The target is a ubiquitin-like domain-containing protein from Gnathostomata.

Target sequence: MGRTYQVSVIGMQGEKKTIDVANSEEEFNNMTVEKFKKKLAEKLPQEASDLSALRLLYTSKQLNDTDKFSDHGIKDKAIICIIIRLPGGR

Starting nanobody, numbered sequentially along the chain: EVQLLESGGGLVQPGGSLRLSCAASGRTSDIIVMAWFRQAPGKERELVSEIYLAGITVYADSVKGRFTISRDNSKNTLYLQMNSLKPEDTAVYYCNAASRRIRASDIYWGQGTLVTVSS

Co-folded model of the target and the binder:
């Protein structure tokens, strides 16, 4: 029956956190990067407090907000790296 | 910026072993992930393995149990130990690094090293 599809995210200090994404393969494959970023903001507010600065890296490619997980071949238990733009000096 | 230089490729028989190295220089303190990719003739470049800042590793299914990624912090060098090599492992192997900074130019590639597995 239904099962949970997950990804792991690597945060700014290198810590790994597992995120439940979807309960069906169809929902998982159609998950957009934008929707996933909003999910991250809810689950990891320390890492994703500013959605406009939040970028995601998968297999050495920065993901665009309108991309679907299936566009990049992201599968259950994939690892996604969080990149946060650091503030300038001052 | 980061410069990456691969070495250690060569010709090896099936079942043999090879160790690839990737020397990183420049602004290496910002690197959050390093990886090995490979590209066989006529195929798209594919991920072989990744190692993240905290030591978490990822392997493609086709290499699990045979390949080991590691990093020597004192030498800023990434390694790929390749054991039980098969003809399908024949490819140009590329070192890759990504830094924490938000810029398109923060993803770096080496020029590649050829591995040929042939009897």
């Amino acid at each position: 029956m239904g099962r949970t599809y997950q990804v792991s995210v690597i945060g700014m200090q290198g810590e790994k956190k597992t995120i439940d994404v979807a309960n069906s393969e169809e929902e998982f494959n159609n998950m957009t990067v934008e929707k996933f970023k909003k999910k991250l903001a809810e689950k990891l507010p320390q890492e994703a407090s500013d959605l406009s600065a939040l970028r995601l890296l998968y297999t050495s490619k920065q993901l665009n907000d309108t991309d679907k997980f299936s566009d990049h071949g992201i599968k259950d238990k994939a690892i996604i790296c969080i990149i946060i733009r650091l503030p300038g000096g001052r | 910026e980061v410069q990456l230089l691969e070495s250690g490729g060569g010709l090896v028989q099936p079942g043999g072993s090879l160790r690839l190295s990737c020397a990183a220089s420049g602004r290496t303190s910002d690197i959050i992930v390093m990886a090995w990719f490979r590209q066989a003739p006529g195929k798209e470049r594919e991920l072989v393995s990744e190692i993240y800042l905290a030591g978490i590793t990822v392997y493609a299914d086709s290499v699990k149990g045979r390949f080991t990624i590691s990093r020597d912090n004192s030498k800023n060098t990434l390694y790929l130990q390749m054991n039980s090599l098969k003809p399908e492992d024949t490819a140009v192997y590329y070192c890759n690094a990504a830094s924490r900074r938000i810029r398109a130019s923060d993803i770096y590639w080496g020029q590649g090293t050829l591995v040929t597995v042939s009897s």

All structures and binding outcomes described here are computed predictions, and none comes from an experiment.

The first mutant combines A54V in the binder's CDR2 with N96L in CDR3. A54 rests against target G14, and N96 hydrogen-bonds to target S60. Predicted binding is weaker, and the mutant cannot be placed reliably on the target. Valine may crowd G14, and leucine cannot make the hydrogen bond, but the two effects are not separable.

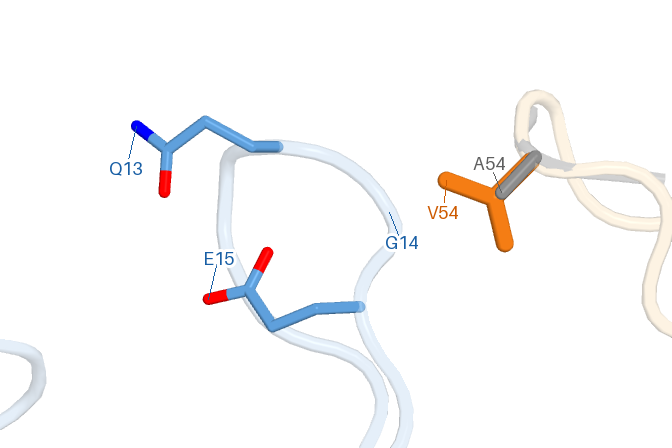
A54V near target Q13, G14 and E15, with the mutant laid onto the earlier pose, the old side chain in gray, the new one in orange and target residues in blue. The close-ups each come from a single predicted structure, whose polar contacts are dashed; some don't hold up in repeat predictions, and the text doesn't count them.

I102P alters a CDR3 residue that lies against target I83. The swap is predicted to be deleterious, and no dependable binding pose emerges. Proline restricts the backbone and has no amide hydrogen to donate, so it may prevent the loop from settling along this target strand.

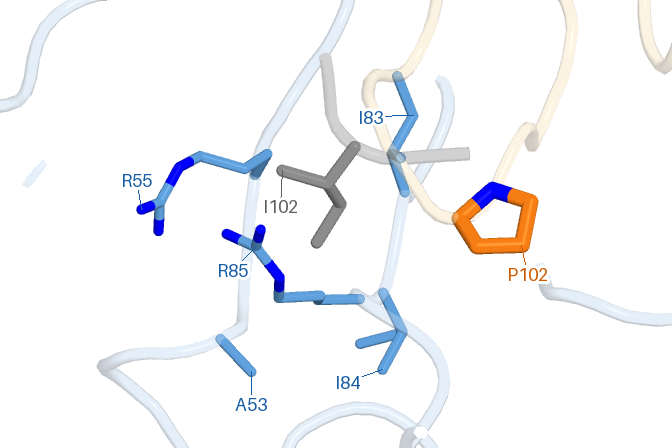
I102P laid onto the earlier pose, near target R55, I83, I84 and R85.

In CDR2, I56F replaces an isoleucine that contacts target K16. Predicted binding is weaker than for the starting design, and the mutant's position is uncertain. An aliphatic residue can lie along the hydrocarbon stem of a lysine, whereas a rigid phenyl ring may need more room than this site offers.

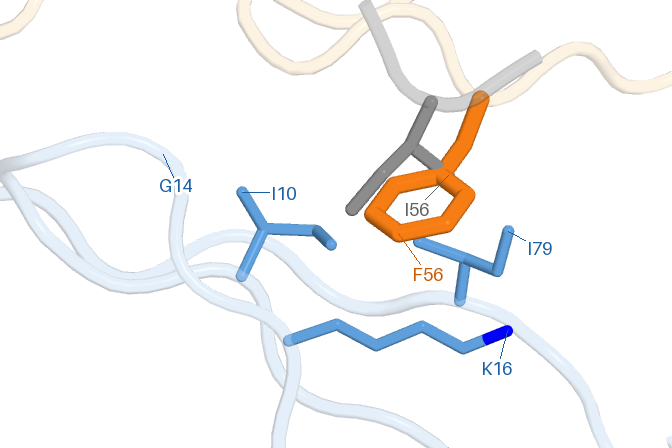
I56F with target I10, G14, K16 and I79.

The next mutant carries R100Y and I107L, both in CDR3. R100 lies against target M12 and hydrogen-bonds to its backbone, while I107 only grazes target L57, S60, K61 and Q62. Together the swaps are predicted to be neutral, and neither is kept. Y100 loses the hydrogen bond but contacts target M12 and L86, L107 settles against target S60, and binder I56 reaches target I10. The added packing may offset the lost bond.

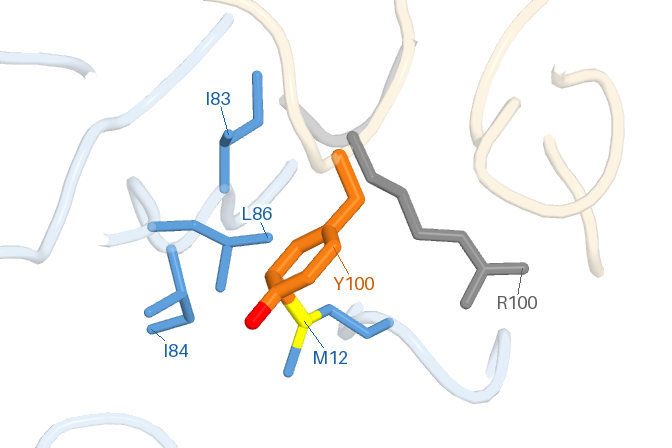
R100Y with target M12, I83, I84 and L86.

I32F changes a CDR1 residue that sits against target C81. Predicted binding is weaker, with no trustworthy pose from which to read new contacts. C81 belongs to a hydrophobic stretch of strand, so the ring's size and shape are a likelier problem than its nonpolar character.

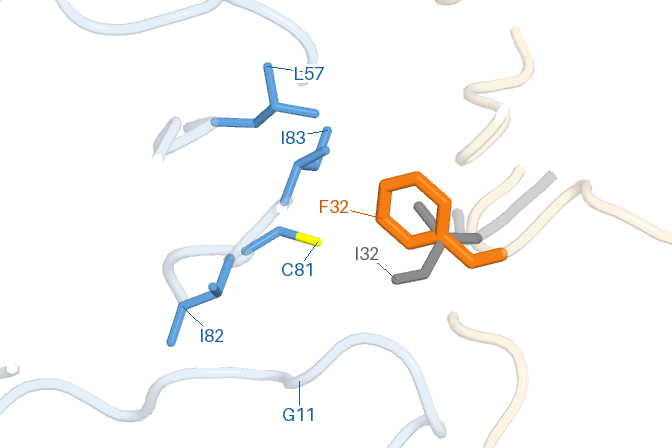
I32F with target G11, L57, C81, I82 and I83.

I32Y puts tyrosine in place of the same isoleucine beside target C81. This swap is also predicted to be deleterious, and the binder's placement is again unresolved. The similar results with and without a hydroxyl suggest that an aromatic ring fits poorly here.

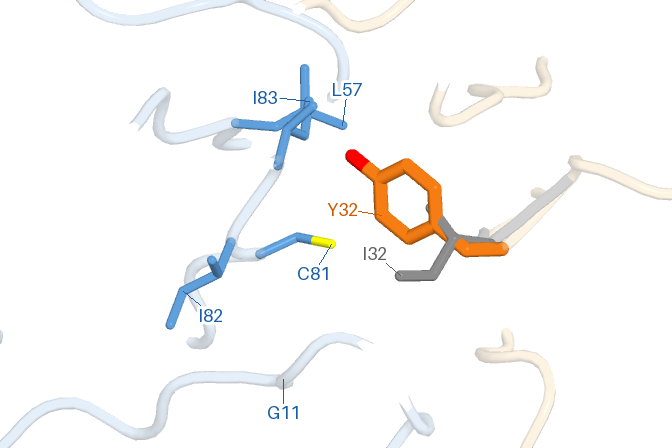
I32Y laid onto the earlier pose, near target G11, L57, C81, I82 and I83.

S105D introduces a negative charge in CDR3, at a serine with no persistent target contact. Predicted binding is much stronger, and this mutant becomes the best design so far. D105 has no persistent contact in this model either, so direct contacts do not explain the gain. The aspartate might steady the arginine-rich loop or complement the target's nearby R55, R85 and R90 at a distance.

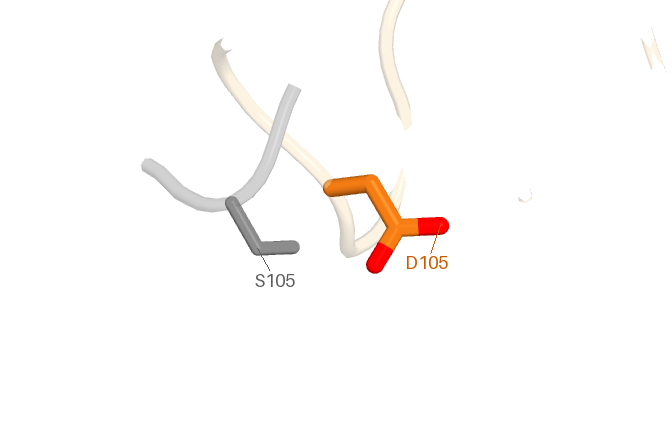
S105D, with no target residue close enough to be drawn.

With D105 in place, R103S and A104E change the two preceding CDR3 residues. R103 contacts target G89 and forms a main-chain hydrogen bond with target R90, which A104 brushes. The pair is predicted to be strongly deleterious. Neither new residue keeps a stable hold on the target. Losing the long arginine may release the target's C-terminal tail, or a glutamate beside D105 may disturb the loop.

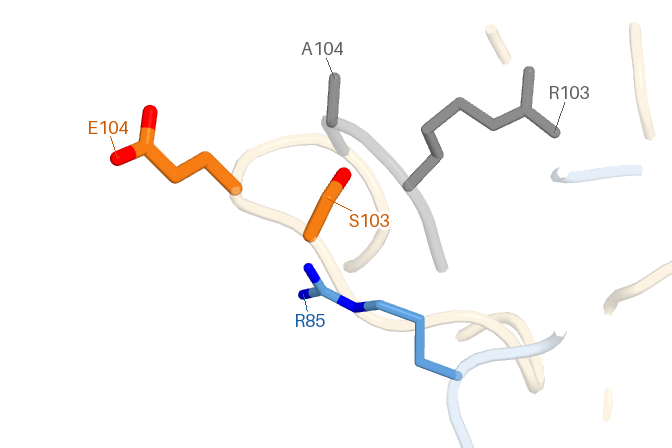
R103S and A104E near target R85, with the old binder laid onto the new pose.

Y52F in CDR2 is paired with A104S in CDR3. Y52 lies over target I10, I79 and C81, and A104 makes marginal contact with target R90. Predicted binding is stronger, and both swaps enter the best design so far. F52 covers the same patch, S104 lightly touches target Q62, and binder V33 takes over from I32 against target C81. A ring without a hydroxyl plausibly suits this nonpolar surface, although the gain cannot be assigned to either swap alone.

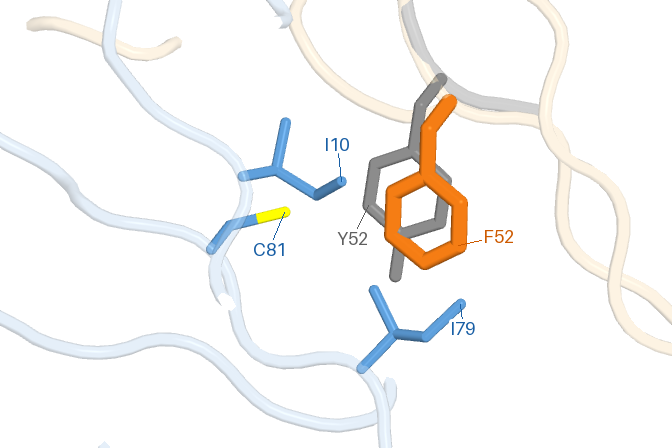
Y52F with target I10, I79 and C81.

The following mutant combines E50V in CDR2 with S104E in CDR3. E50 is at the edge of contact with target T59, as S104 is with target Q62. Predicted binding is much weaker, and the model finds no reliable arrangement for the complex. Both mutants containing E104 thus fare badly, which casts suspicion on glutamate there. Each has another swap, however, and here valine also removes a polar group near the target's T59 loop.

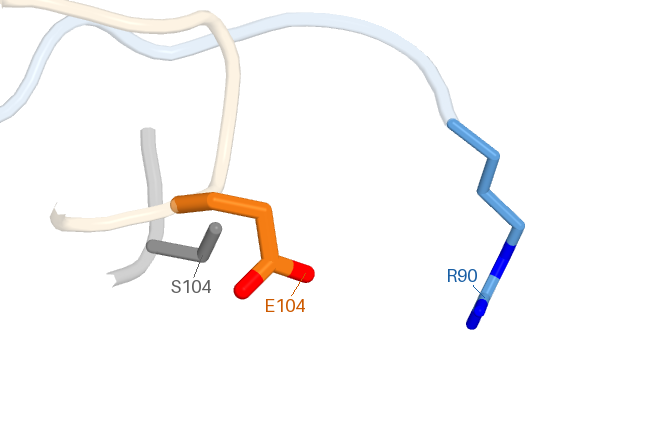
S104E with target R90.

I102V shortens the CDR3 side chain that now contacts target I83 and R85, at a position whose backbone hydrogen-bonds to target I84 and L86. The swap is predicted to be neutral and is not retained. V102 loses R85 but preserves the I83 contact and the backbone bonds. Taken with the proline result, this suggests that strand-like pairing matters more than the extra carbon of isoleucine.

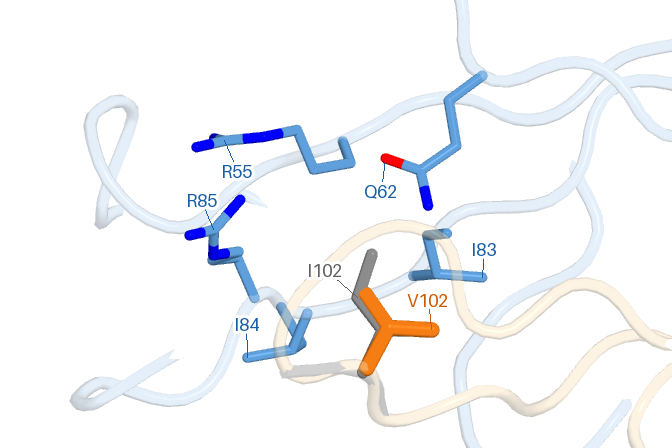
I102V with target R55, Q62, I83, I84 and R85.

A54G removes a methyl group in CDR2 that, by this stage, only skims target G14. Predicted binding is stronger, making this the best design so far. G54 itself remains in marginal contact with G14, but binder L53 gains target Q13, I32 regains target C81, and R103 regains target G89. Glycine may let the loop turn more easily and seat its neighbors better. A preference for a small residue would also fit the earlier mutant containing A54V.

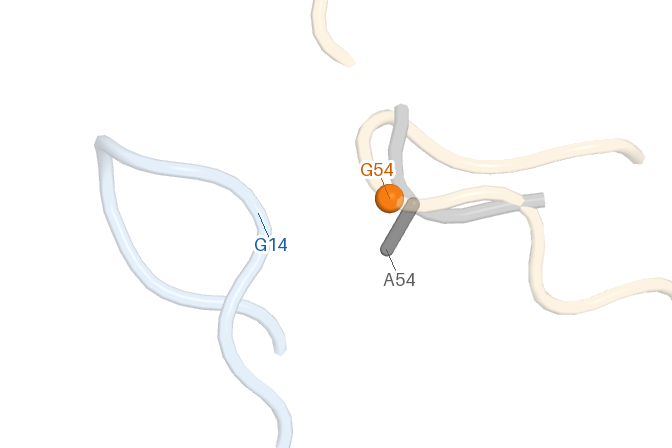
A54G with target G14.

N96G and R103K are made together in CDR3, where N96 hydrogen-bonds to target S60 and R103 rests against target L86 and G89. The combination is predicted to be deleterious. G96 makes no lasting contact, while K103 keeps L86, loses G89 and forms a backbone-mediated hydrogen bond with target R85. Binder E50 now hydrogen-bonds to target S60, and binder L47 meets target T59. Meanwhile, binder I32, V33 and I107 lose target I10, C81 and L57, respectively. The binder appears to shift toward the S60 loop at the cost of hydrophobic packing, though either swap could be responsible.

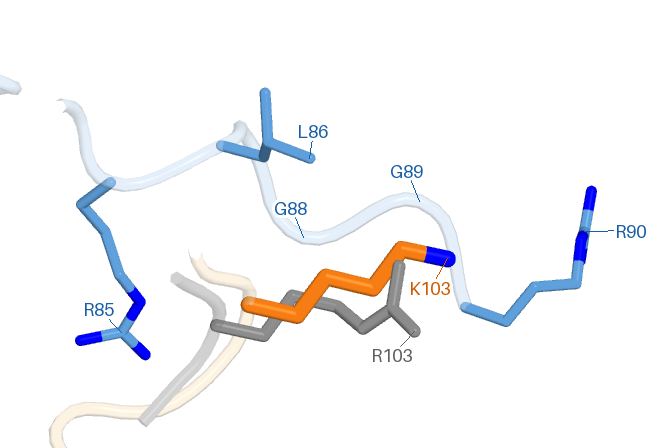
R103K with target R85, L86, G88, G89 and R90.

R100W replaces the CDR3 arginine that contacts target M12, hydrogen-bonds to the M12 backbone and pairs its own main chain with target I84. Predicted binding is weaker. W100 retains the M12 packing and the I84 pairing but not the hydrogen bond to M12. Binder R101 also loses target M12, and I102 loses target R85. A bulky ring apparently cannot reproduce the reach and hydrogen bonding of arginine, and it may displace its neighbors.

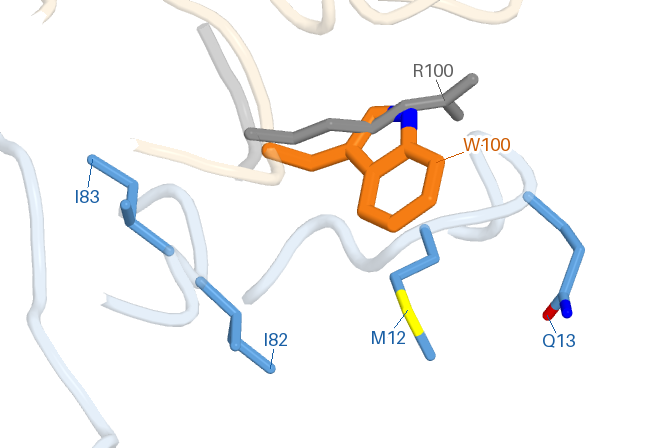
R100W with target M12, Q13, I82 and I83.

I56V trims the CDR2 isoleucine next to target K16. Predicted binding is essentially unchanged, so I56 stays. V56 contacts target I10 as well as K16, while binder R103 loses target G89. The site seems to accept either branched aliphatic residue more readily than the larger phenylalanine.

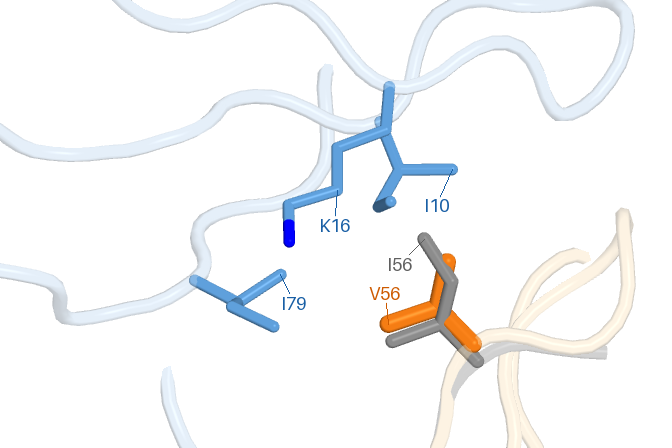
I56V with target I10, K16 and I79.

R100Y is now made alone, again replacing the arginine that engages target M12 and I84. Against the best design so far, it is predicted to be deleterious. Y100 still touches M12 but has no hydrogen bond to it or to I84, and binder R101 and I102 lose target M12 and R85, as with tryptophan. The earlier neutral result came with I107L on the starting design. Leucine may have compensated there, or arginine may matter more once the loop is closely paired with the target.

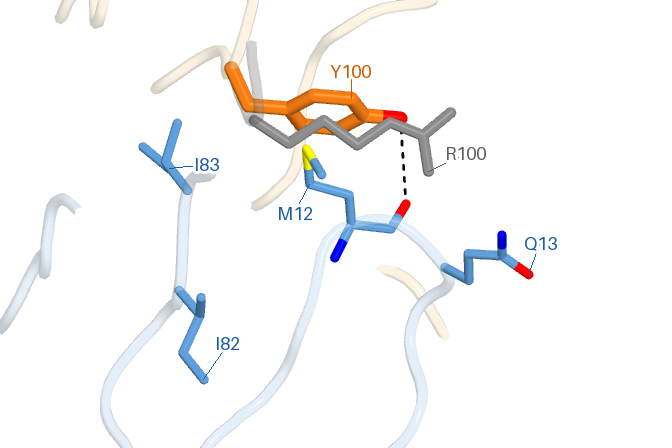
R100Y with target M12, Q13, I82 and I83.

R27G removes a CDR1 arginine that has no sustained contact with the target. The effect is predicted to be neutral, and the swap is not adopted. G27 is likewise unengaged, suggesting that this side chain and its charge contribute little to the interface.

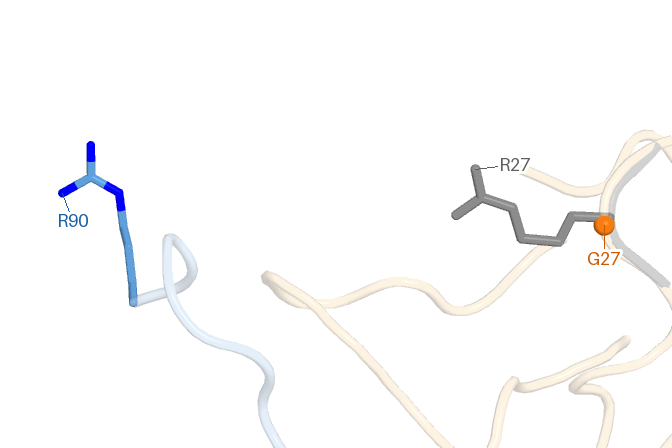
R27G with target R90.

R27Y changes the same unengaged residue and is combined with S99N in CDR3, where the serine only grazes target I83. Predicted binding stays about the same, and neither swap is carried forward. Y27 finds no regular partner, and N99 remains at the fringe of I83. Both positions appear peripheral enough to tolerate these changes.

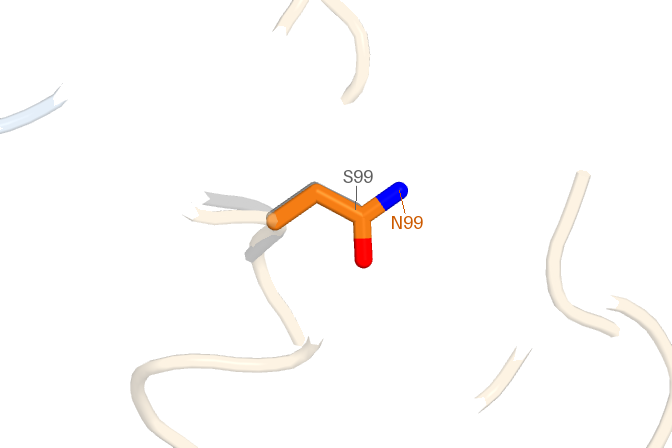
S99N, with no target residue near enough to be drawn.

The best design overall carries Y52F, A54G, A104S and S105D. Its predicted binding is much stronger than that of the starting nanobody, and its interface is modelled with confidence. In this complex D105 hydrogen-bonds to target Q62, a contact that may help account for its benefit but was not evident when the swap was introduced.

Final sequence: EVQLLESGGGLVQPGGSLRLSCAASGRTSDIIVMAWFRQAPGKERELVSEIFLGGITVYADSVKGRFTISRDNSKNTLYLQMNSLKPEDTAVYYCNAASRRIRSDDIYWGQGTLVTVSS

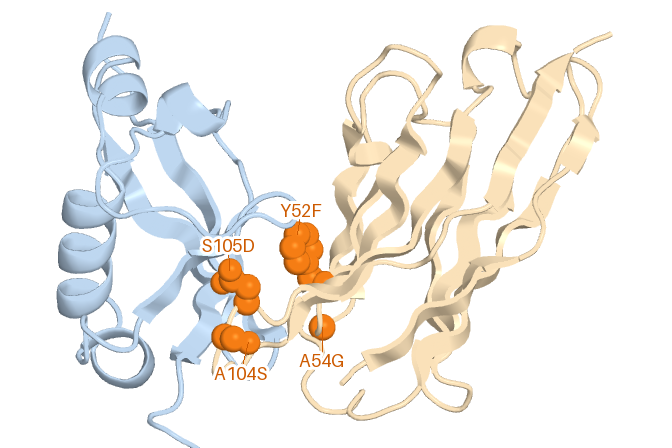
The whole final complex, with the target in pale blue, the binder in pale orange and the side chains that differ from the start as orange spheres.

Against this target, the predictions favor closely fitted nonpolar side chains over the strand surface formed by I10, I79 and C81, supplied by binder I32, V33, F52 and V58. Beside target Q13, G14 and K16, they favor glycine at binder position 54, L53 next to it, and isoleucine or valine at 56. Aromatic rings at 32 and 56 are best avoided.

Along target I83 to L86, the predictions favor a CDR3 that pairs backbone to backbone, with isoleucine or valine rather than proline at 102. In the improved design, arginine at 100, which hydrogen-bonds to target M12, is preferred to tryptophan or tyrosine. Binder R101 and R103 cover target L86, and I107 meets target L57. The target's polar S60 and Q62 are matched by hydrogen bonds from binder N96 and D105, with framework F37 and W109 resting against S60. Aspartate at 105 gives the largest predicted gain, while position 27 appears permissive. The models also argue for keeping E50, N96 and R103 and avoiding glutamate at 104, although that evidence comes only from paired swaps.